# Antibody substitutions against the DCD domain of NRP-A

The target is the DCD domain of the soybean (Glycine max) protein NRP-A.

Target sequence: ETIGGYIFVCNNDTMAENLQRQLFGLPPRYRDSVRTITPGLPIFLYNYSTHQLHGIFEAASFGGSNIDPTAWEDKKCPGESRFPAQVQVITRKVCEPLEEDSFRPILHHYDGPKFRLELSVPEALSLLDIFAN

Starting antibody Fv: VH: QVQLVQSGAEVKKPGASVKVSCKGSGYTFSDYDLHWVRQAPGQRLEWIGEILPDLGIKKYNQKFKGRVTLTVDISASTAYMELSSLRSEDTAVYYCARDKNEDDGNNLDIWGQGTLVTVSS VL: DVVMTQSPLSLPVTPGEPASISCRSSQSRLSSNASKFLNWYLQKPGQSPQLLIYGGSKRFSGVPDRFSGSGSGTDFTLKISRVEAEDVGVYYCMQATRYSSTFGQGTKVEIK

Predicted structure:
Amino acid sequence: ETIGGYIFVCNNDTMAENLQRQLFGLPPRYRDSVRTITPGLPIFLYNYSTHQLHGIFEAASFGGSNIDPTAWEDKKCPGESRFPAQVQVITRKVCEPLEEDSFRPILHHYDGPKFRLELSVPEALSLLDIFAN
Amino acid sequence: QVQLVQSGAEVKKPGASVKVSCKGSGYTFSDYDLHWVRQAPGQRLEWIGEILPDLGIKKYNQKFKGRVTLTVDISASTAYMELSSLRSEDTAVYYCARDKNEDDGNNLDIWGQGTLVTVSS
Amino acid sequence: DVVMTQSPLSLPVTPGEPASISCRSSQSRLSSNASKFLNWYLQKPGQSPQLLIYGGSKRFSGVPDRFSGSGSGTDFTLKISRVEAEDVGVYYCMQATRYSSTFGQGTKVEIK
């Protein structure tokens, strides 16, 4: 495996759909990184409205493009998902969400303005440890 | 030829609102984050905020205390910045700028021509 | 809140001579990677800003190699090895953080 985990992003308006579909999706620019996801990989969901990280999920599929092309379908472009970089997920363990201040120190690349979605193996393991407490 | 073209100059009274548009061309608009920066006469550049068109994520400089709203119309390749409750101190040139989205920084590679907003009684 | 302090604020130069501009960030302990998010911009008279250096030291496409950026920790420097007439304008450093981006005061470079 080339990565240790992956974080998908949602807001208060989209979080329920991610969970109901058991499918996480990101915009087209993330296709290549999402394709590195393999079954069993730890997956997390960050809600940028609440600044909370949700987990623990895991990949139930390889990451891919348009696994469900009707998910988040653009009304003006039928058959095209607005978030085509997708992975099917299952819940590994229902945990209390983490506040940003509790997980940020573990994720060394969070010093900058952009939210990095790929996790190294040490970063993923550290997140799993925090969730377990 | 990648470019950002902004709406024309505005003259407003204190207490009014202004909405500046920024149209991108020559690239896929939704693939790049967009920032707004202003420059009051004789002053430094001041970051206002950013919007990620594809995710709808917005970040704002707290200095504006909820007076700024950023929106996008992806189908028109156009971003908007609305500033409400205008004060004379808001007189500035307002720029939109594209983020090249490399190296996880805010690397503003293409700038609009600027829109002068004048707030006077 | 990050504060960016540039010096000098005014820099008269003779064409062909080197120039050096300093930028200091108040964000020292929380940003071991601060140089990765430090940019330099040039605003020529009457123009919009243009990106010169990103990632602390990477020249943007089309920027002449007489421009170089360096620095670490809280102290950053932009150097122009041989100033040309077209280099006049105001130079800004900018520090990006998770929450915001902050510009320095600017350094006005002009020909003596």

All structures and outcomes here are computational predictions for the binding interface, not measurements. Numbering is sequential along each chain; H: and L: mark the heavy and light chains, and target residues have no prefix.

## Design 1

Q: Judge the H:D31Y/H:L55F/H:D104E variant: does predicted binding drop from the start?

A: No, it holds steady. H:Tyr31 rests on Pro28 and Arg29, where aspartate only grazed Arg29, and H:Phe55 extends leucine's Pro27 contact to Val9, Leu26, Tyr48 and Phe83. H:Glu104 trades the Arg116 salt bridge for a hydrogen bond to His109, so gains and losses may cancel. The starting antibody remains the working design.

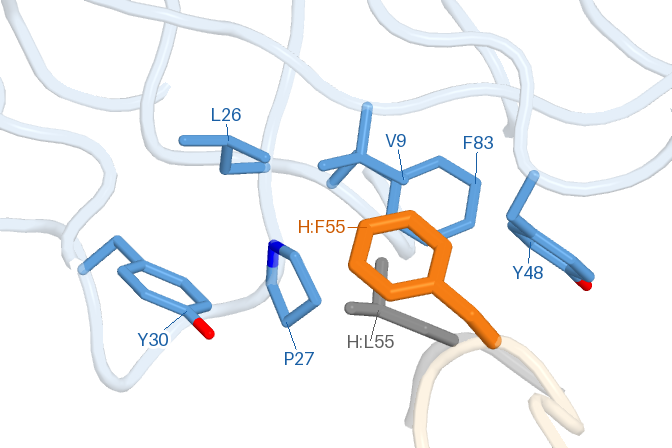
H:L55F is shown with Val9, Leu26, Pro27, Tyr48 and Phe83, with the old side chain gray, the new one orange and target residues blue. The close-ups each come from a single predicted structure, whose polar contacts are dashed; some don't hold up in repeat predictions, and the text doesn't count them.

## Design 2

Q: Does the H:K59I/L:R98W variant retain less predicted affinity than the working design?

A: Yes, it retains less. Isoleucine cannot replace H:Lys59's hydrogen bond to the Pro113 backbone. L:Trp98 adds packing against His109 and Tyr110 but forfeits arginine's salt bridge to Glu100. Either polar loss could matter, and neither substitution is kept.

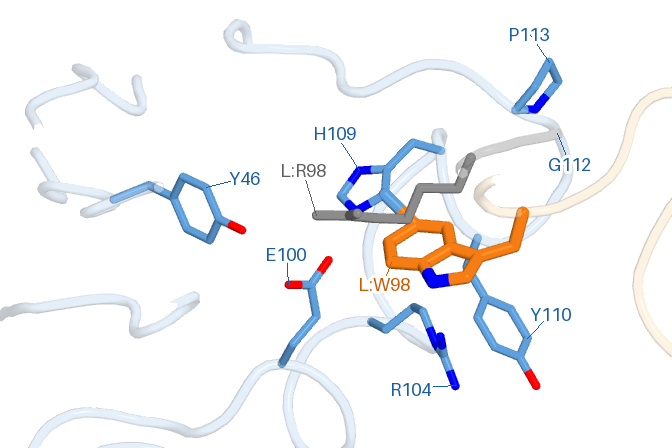
L:R98W is shown with Glu100, Arg104, His109 and Tyr110.

## Design 3

Q: Does H:D31Y/H:K100L/H:D104E give better predicted affinity than the working design has?

A: Yes, slightly better. H:Tyr31 turns a glancing contact with Arg29 into packing and a backbone hydrogen bond. The longer H:Glu104 reaches His109 while preserving the Lys114 contact and Arg116 salt bridge. Neither H:Lys100 nor H:Leu100 steadily touches the target. The credit cannot be divided, and all three enter the working design.

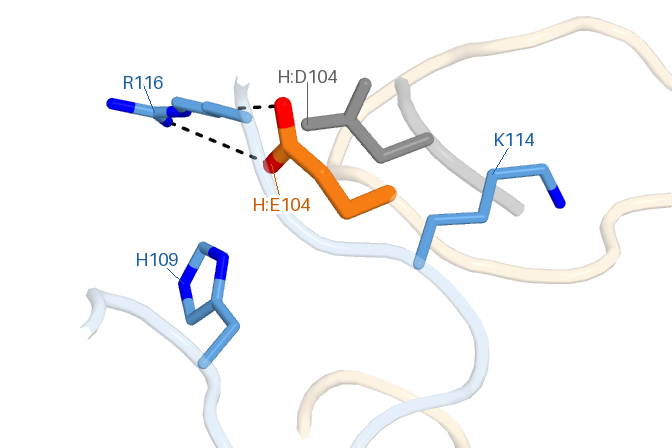
H:D104E is shown with His109, Lys114 and Arg116.

## Design 4

Q: Judge H:L55F/L:L30V/L:R98Y: does modelled binding drop?

A: Yes, it drops. L:Tyr98 lies against Tyr110 and Phe115, giving up arginine's salt bridges to Glu100 and Asp101, and the shorter L:Val30 loses Asp111. H:Phe55 gains Leu26 and Phe83, but salt bridges to Arg29 and Arg116 disappear elsewhere. The added packing probably fails to repay the lost charge pairs. The set is discarded.

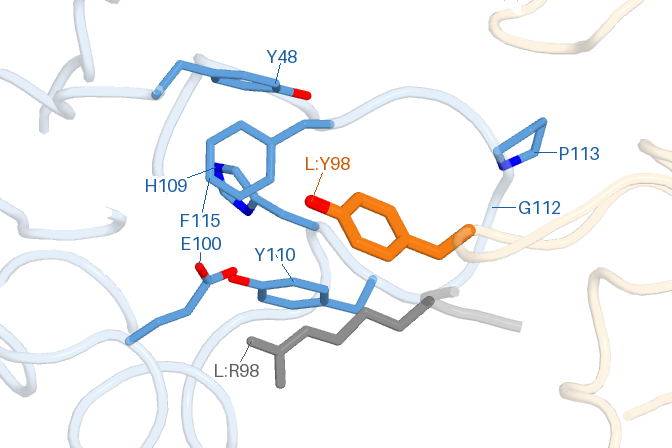
L:R98Y is shown with Glu100, Tyr110, Gly112 and Phe115.

## Design 5

Q: Does H:L52R/H:L55F retain less computed affinity than the working design?

A: No, about the same. H:Leu52 only brushed Arg29, whereas H:Arg52 hydrogen-bonds to the Pro113 backbone and sits against the similarly charged Lys114. H:Phe55 widens the hydrophobic contact, but H:Glu104 loses its Arg116 salt bridge. These effects may balance, and the pair is not adopted.

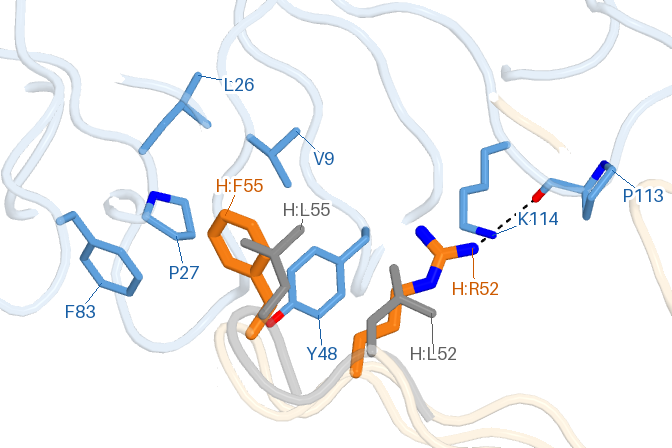
H:L52R/H:L55F is shown with Val9, Pro27, Tyr48, Phe83, Pro113 and Lys114.

## Design 6

Q: Does H:L52D/H:D54W/L:F37L give better predicted affinity?

A: No, far poorer. The complex cannot be modelled reliably, so only the old contacts offer clues. H:Asp54 paired with Arg29, and the L:Phe37 ring covered His109, Gly112 and Pro113. Losing the charge or the ring is a plausible cause, though H:Asp52 may contribute. The working design stands.

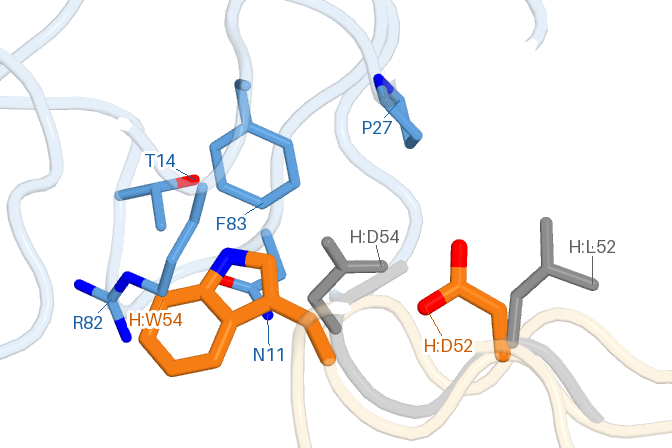
H:L52D/H:D54W is shown with Asn11, Thr14, Pro27, Arg82 and Phe83, with the previous binder overlaid on the new pose.

## Design 7

Q: Judge H:D54Q/L:S31K/L:K36S: does predicted binding drop?

A: Yes, sharply, and the antibody's placement becomes uncertain. Neutral glutamine cannot reproduce H:Asp54's salt bridge to Arg29. The set also replaces L:Ser31, which hydrogen-bonded to Asp111, and L:Lys36, which leaned on His109. Any of these could be responsible, and none is kept.

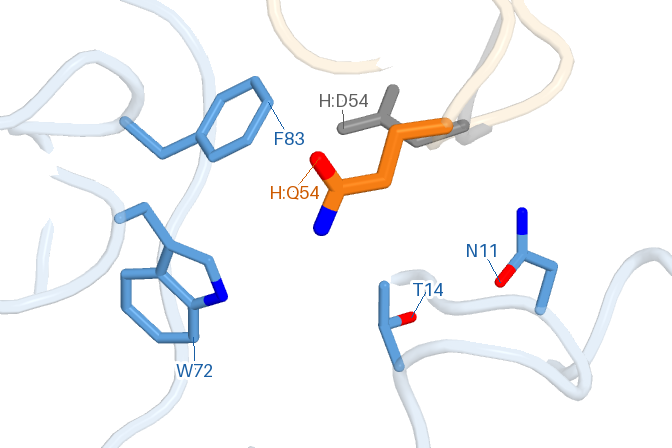
H:D54Q is shown with Asn11, Thr14, Trp72 and Phe83, with the previous binder overlaid on the new pose.

## Design 8

Q: Does H:L52R alone retain less predicted affinity than the working design?

A: No, about the same. Arginine reaches beyond leucine to hydrogen-bond with Tyr30 and Tyr48, but brings its positive charge near Arg29. That repulsion, and the lost salt bridge between L:Arg98 and Glu100, may offset the new bonds. The working design is unchanged.

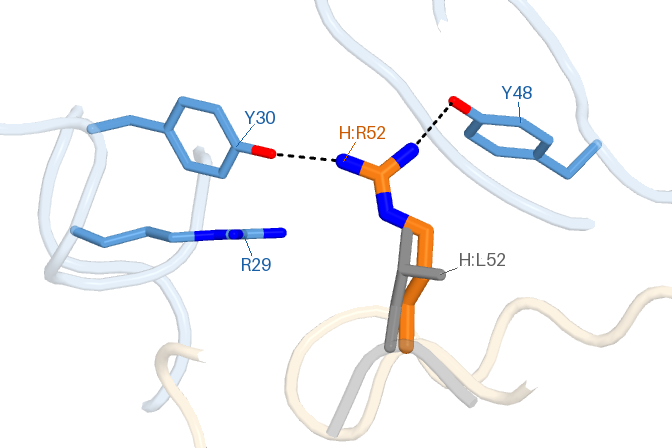
H:L52R is shown with Arg29, Tyr30 and Tyr48.

## Design 9

Q: Does H:L52R/H:L55F/H:G105S give better modelled affinity?

A: Yes, better affinity. H:Phe55 spreads from Pro27 onto Val9, Leu26, Tyr30 and Tyr48, a largely nonpolar patch suited to a ring, while H:Arg52 lies against Lys114. Only H:G105S separates this from design 5, so serine appears to help in this combination. The contacts do not clearly say why, since glycine also makes a backbone hydrogen bond to Lys114; serine may stiffen the loop. All three are carried forward.

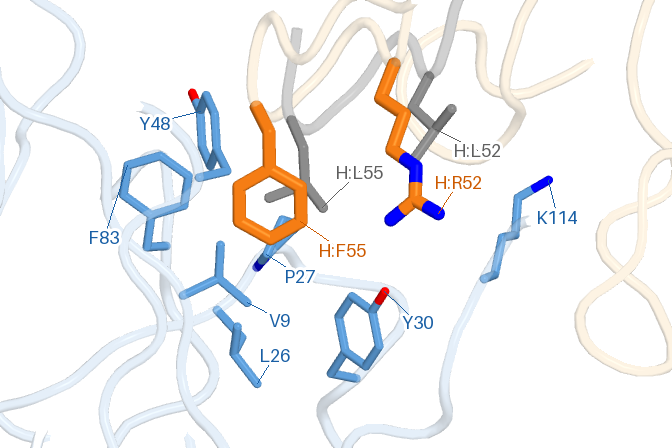
H:L52R/H:L55F is shown with Val9, Leu26, Pro27, Tyr30, Tyr48 and Lys114.

## Design 10

Q: Judge L:F37S/L:A96R/L:T97N: does computed binding drop?

A: Yes, steeply, leaving no dependable pose. L:Phe37 and L:Ala96 both fitted against Pro113, with L:Thr97 at the edge of the same target loop. Removing the ring and replacing alanine with a long, charged side chain probably spoils that fit, though their effects are not separated. The set is dropped.

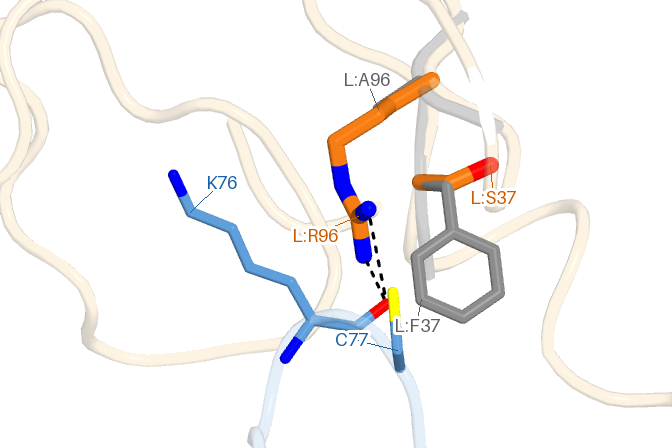
L:F37S/L:A96R is shown with Lys76 and Cys77, with the previous binder overlaid on the new pose.

## Design 11

Q: Does H:P53I retain less predicted affinity than the working design?

A: No, it holds more. Neither proline nor isoleucine makes a lasting target contact, so direct interactions do not explain the gain. Replacing proline may let the loop bearing H:Asp54 and H:Phe55 settle more favorably. H:Ile53 is kept.

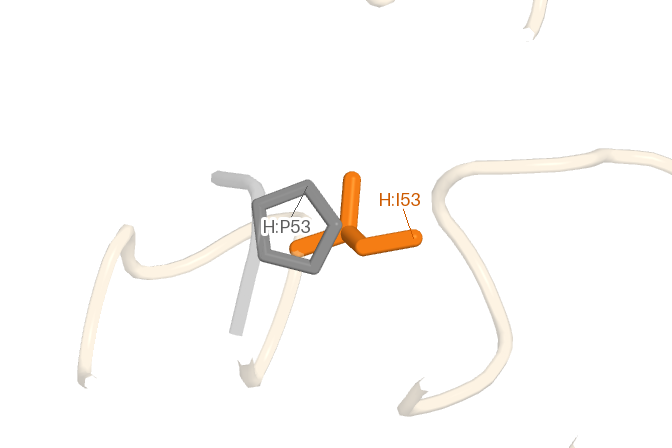
H:P53I is shown, with no target residue near enough to draw.

## Design 12

Q: Does H:E104F/L:S31Y/L:R98Y give better predicted affinity?

A: No, far poorer. L:Tyr31 gains hydrogen bonds and packing at His108 and His109, where serine only skimmed Tyr110 and Asp111. However, H:Phe104 touches Arg116 without pairing with its charge, and L:Tyr98 loses the salt bridges to Glu100 and Asp101. Aromatic contacts seem a poor exchange for these charge pairs, and the working design stays.

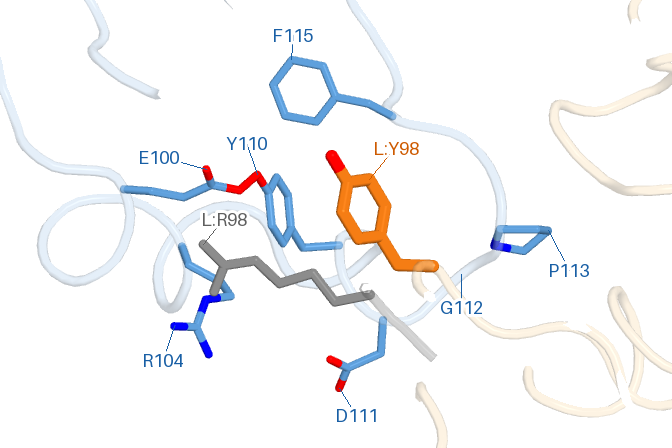
L:R98Y is shown with Glu100, Arg104, Asp111 and Gly112.

## Design 13

Q: Judge L:F60L/L:S101N: does modelled binding drop?

A: No, it climbs. Neither position consistently touches the target before or after, so the contacts leave this unexplained. Either substitution might act indirectly through the antibody's shape. Both join the working design.

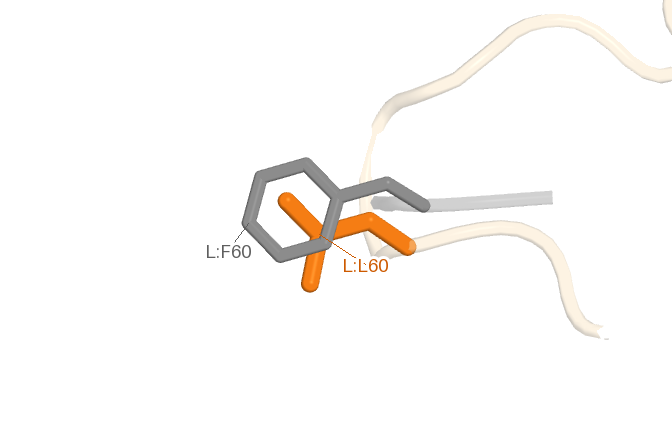
L:F60L is shown, with no target residue in drawing range.

## Design 14

Q: Does H:E104P/H:N107D/L:L30V retain less computed affinity?

A: Yes, it retains less. H:Pro104 still rests on Lys114, Phe115 and Arg116 but loses glutamate's backbone hydrogen bond with Lys114, possibly because proline lacks an amide hydrogen. H:Phe55 also loses its bond to Tyr48. H:Asp107 and L:Val30, like their predecessors, make little or no contact, but could share the blame. None is retained.

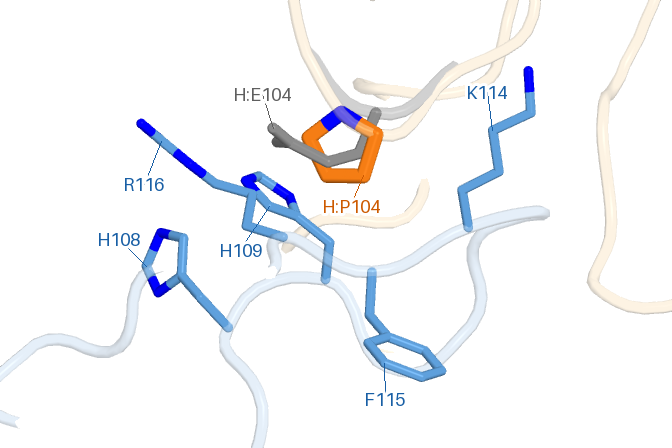
H:E104P is shown with His109, Lys114, Phe115 and Arg116.

## Design 15

Q: Does H:E50L give better predicted affinity?

A: No, poorer affinity. H:Glu50 forms a salt bridge with Lys114, while leucine finds no stable partner on the target. The bonds from H:Tyr31 and H:Asp33 to Arg29 also disappear. This single substitution suggests that the acid matters even with other acids around Lys114, and H:Glu50 stays.

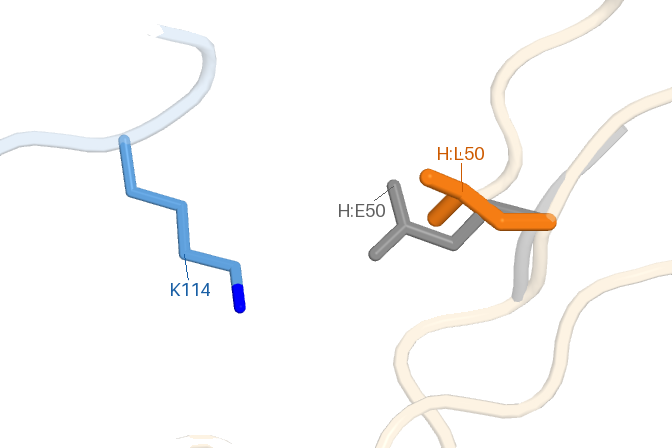
H:E50L is shown with Lys114.

## What the target wants

Design 13 is the overall best, with predicted binding far better than the start. It carries H:D31Y/H:L52R/H:P53I/H:L55F/H:K100L/H:D104E/H:G105S and L:F60L/L:S101N.

Final sequence: VH: QVQLVQSGAEVKKPGASVKVSCKGSGYTFSYYDLHWVRQAPGQRLEWIGEIRIDFGIKKYNQKFKGRVTLTVDISASTAYMELSSLRSEDTAVYYCARDLNEDESNNLDIWGQGTLVTVSS VL: DVVMTQSPLSLPVTPGEPASISCRSSQSRLSSNASKFLNWYLQKPGQSPQLLIYGGSKRLSGVPDRFSGSGSGTDFTLKISRVEAEDVGVYYCMQATRYSNTFGQGTKVEIK

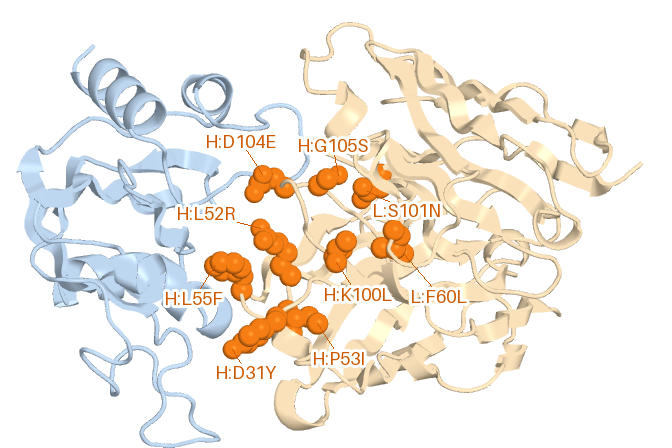
The final complex is shown with the target pale blue, the binder pale orange and the side chains that differ from the start as orange spheres.

The predictions favor acids facing the target's basic residues: H:Asp33 and H:Asp54 at Arg29, and H:Asp33, H:Glu50 and H:Asp99 at Lys114. They likewise favor the positive L:Arg98 opposite Glu100 and Asp101. Of these, only H:Glu50 is tested alone.

For packing, the favored design places H:Tyr31 on Pro28 and Arg29, H:Phe55 on the patch around Pro27, and the L:Phe37 ring and small L:Ala96 against Pro113. H:Glu104 runs along Lys114 to Arg116 with a backbone hydrogen bond, and serine is preferred beside it when H:Arg52 and H:Phe55 are present. H:Ile53 and the L:Leu60/L:Asn101 pair appear to help indirectly.

The predictions argue against trading salt bridges for nonpolar or aromatic bulk. Less certainly, because those substitutions come in groups, they also disfavor proline in place of H:Glu104 and disturbing the close fit around Pro113.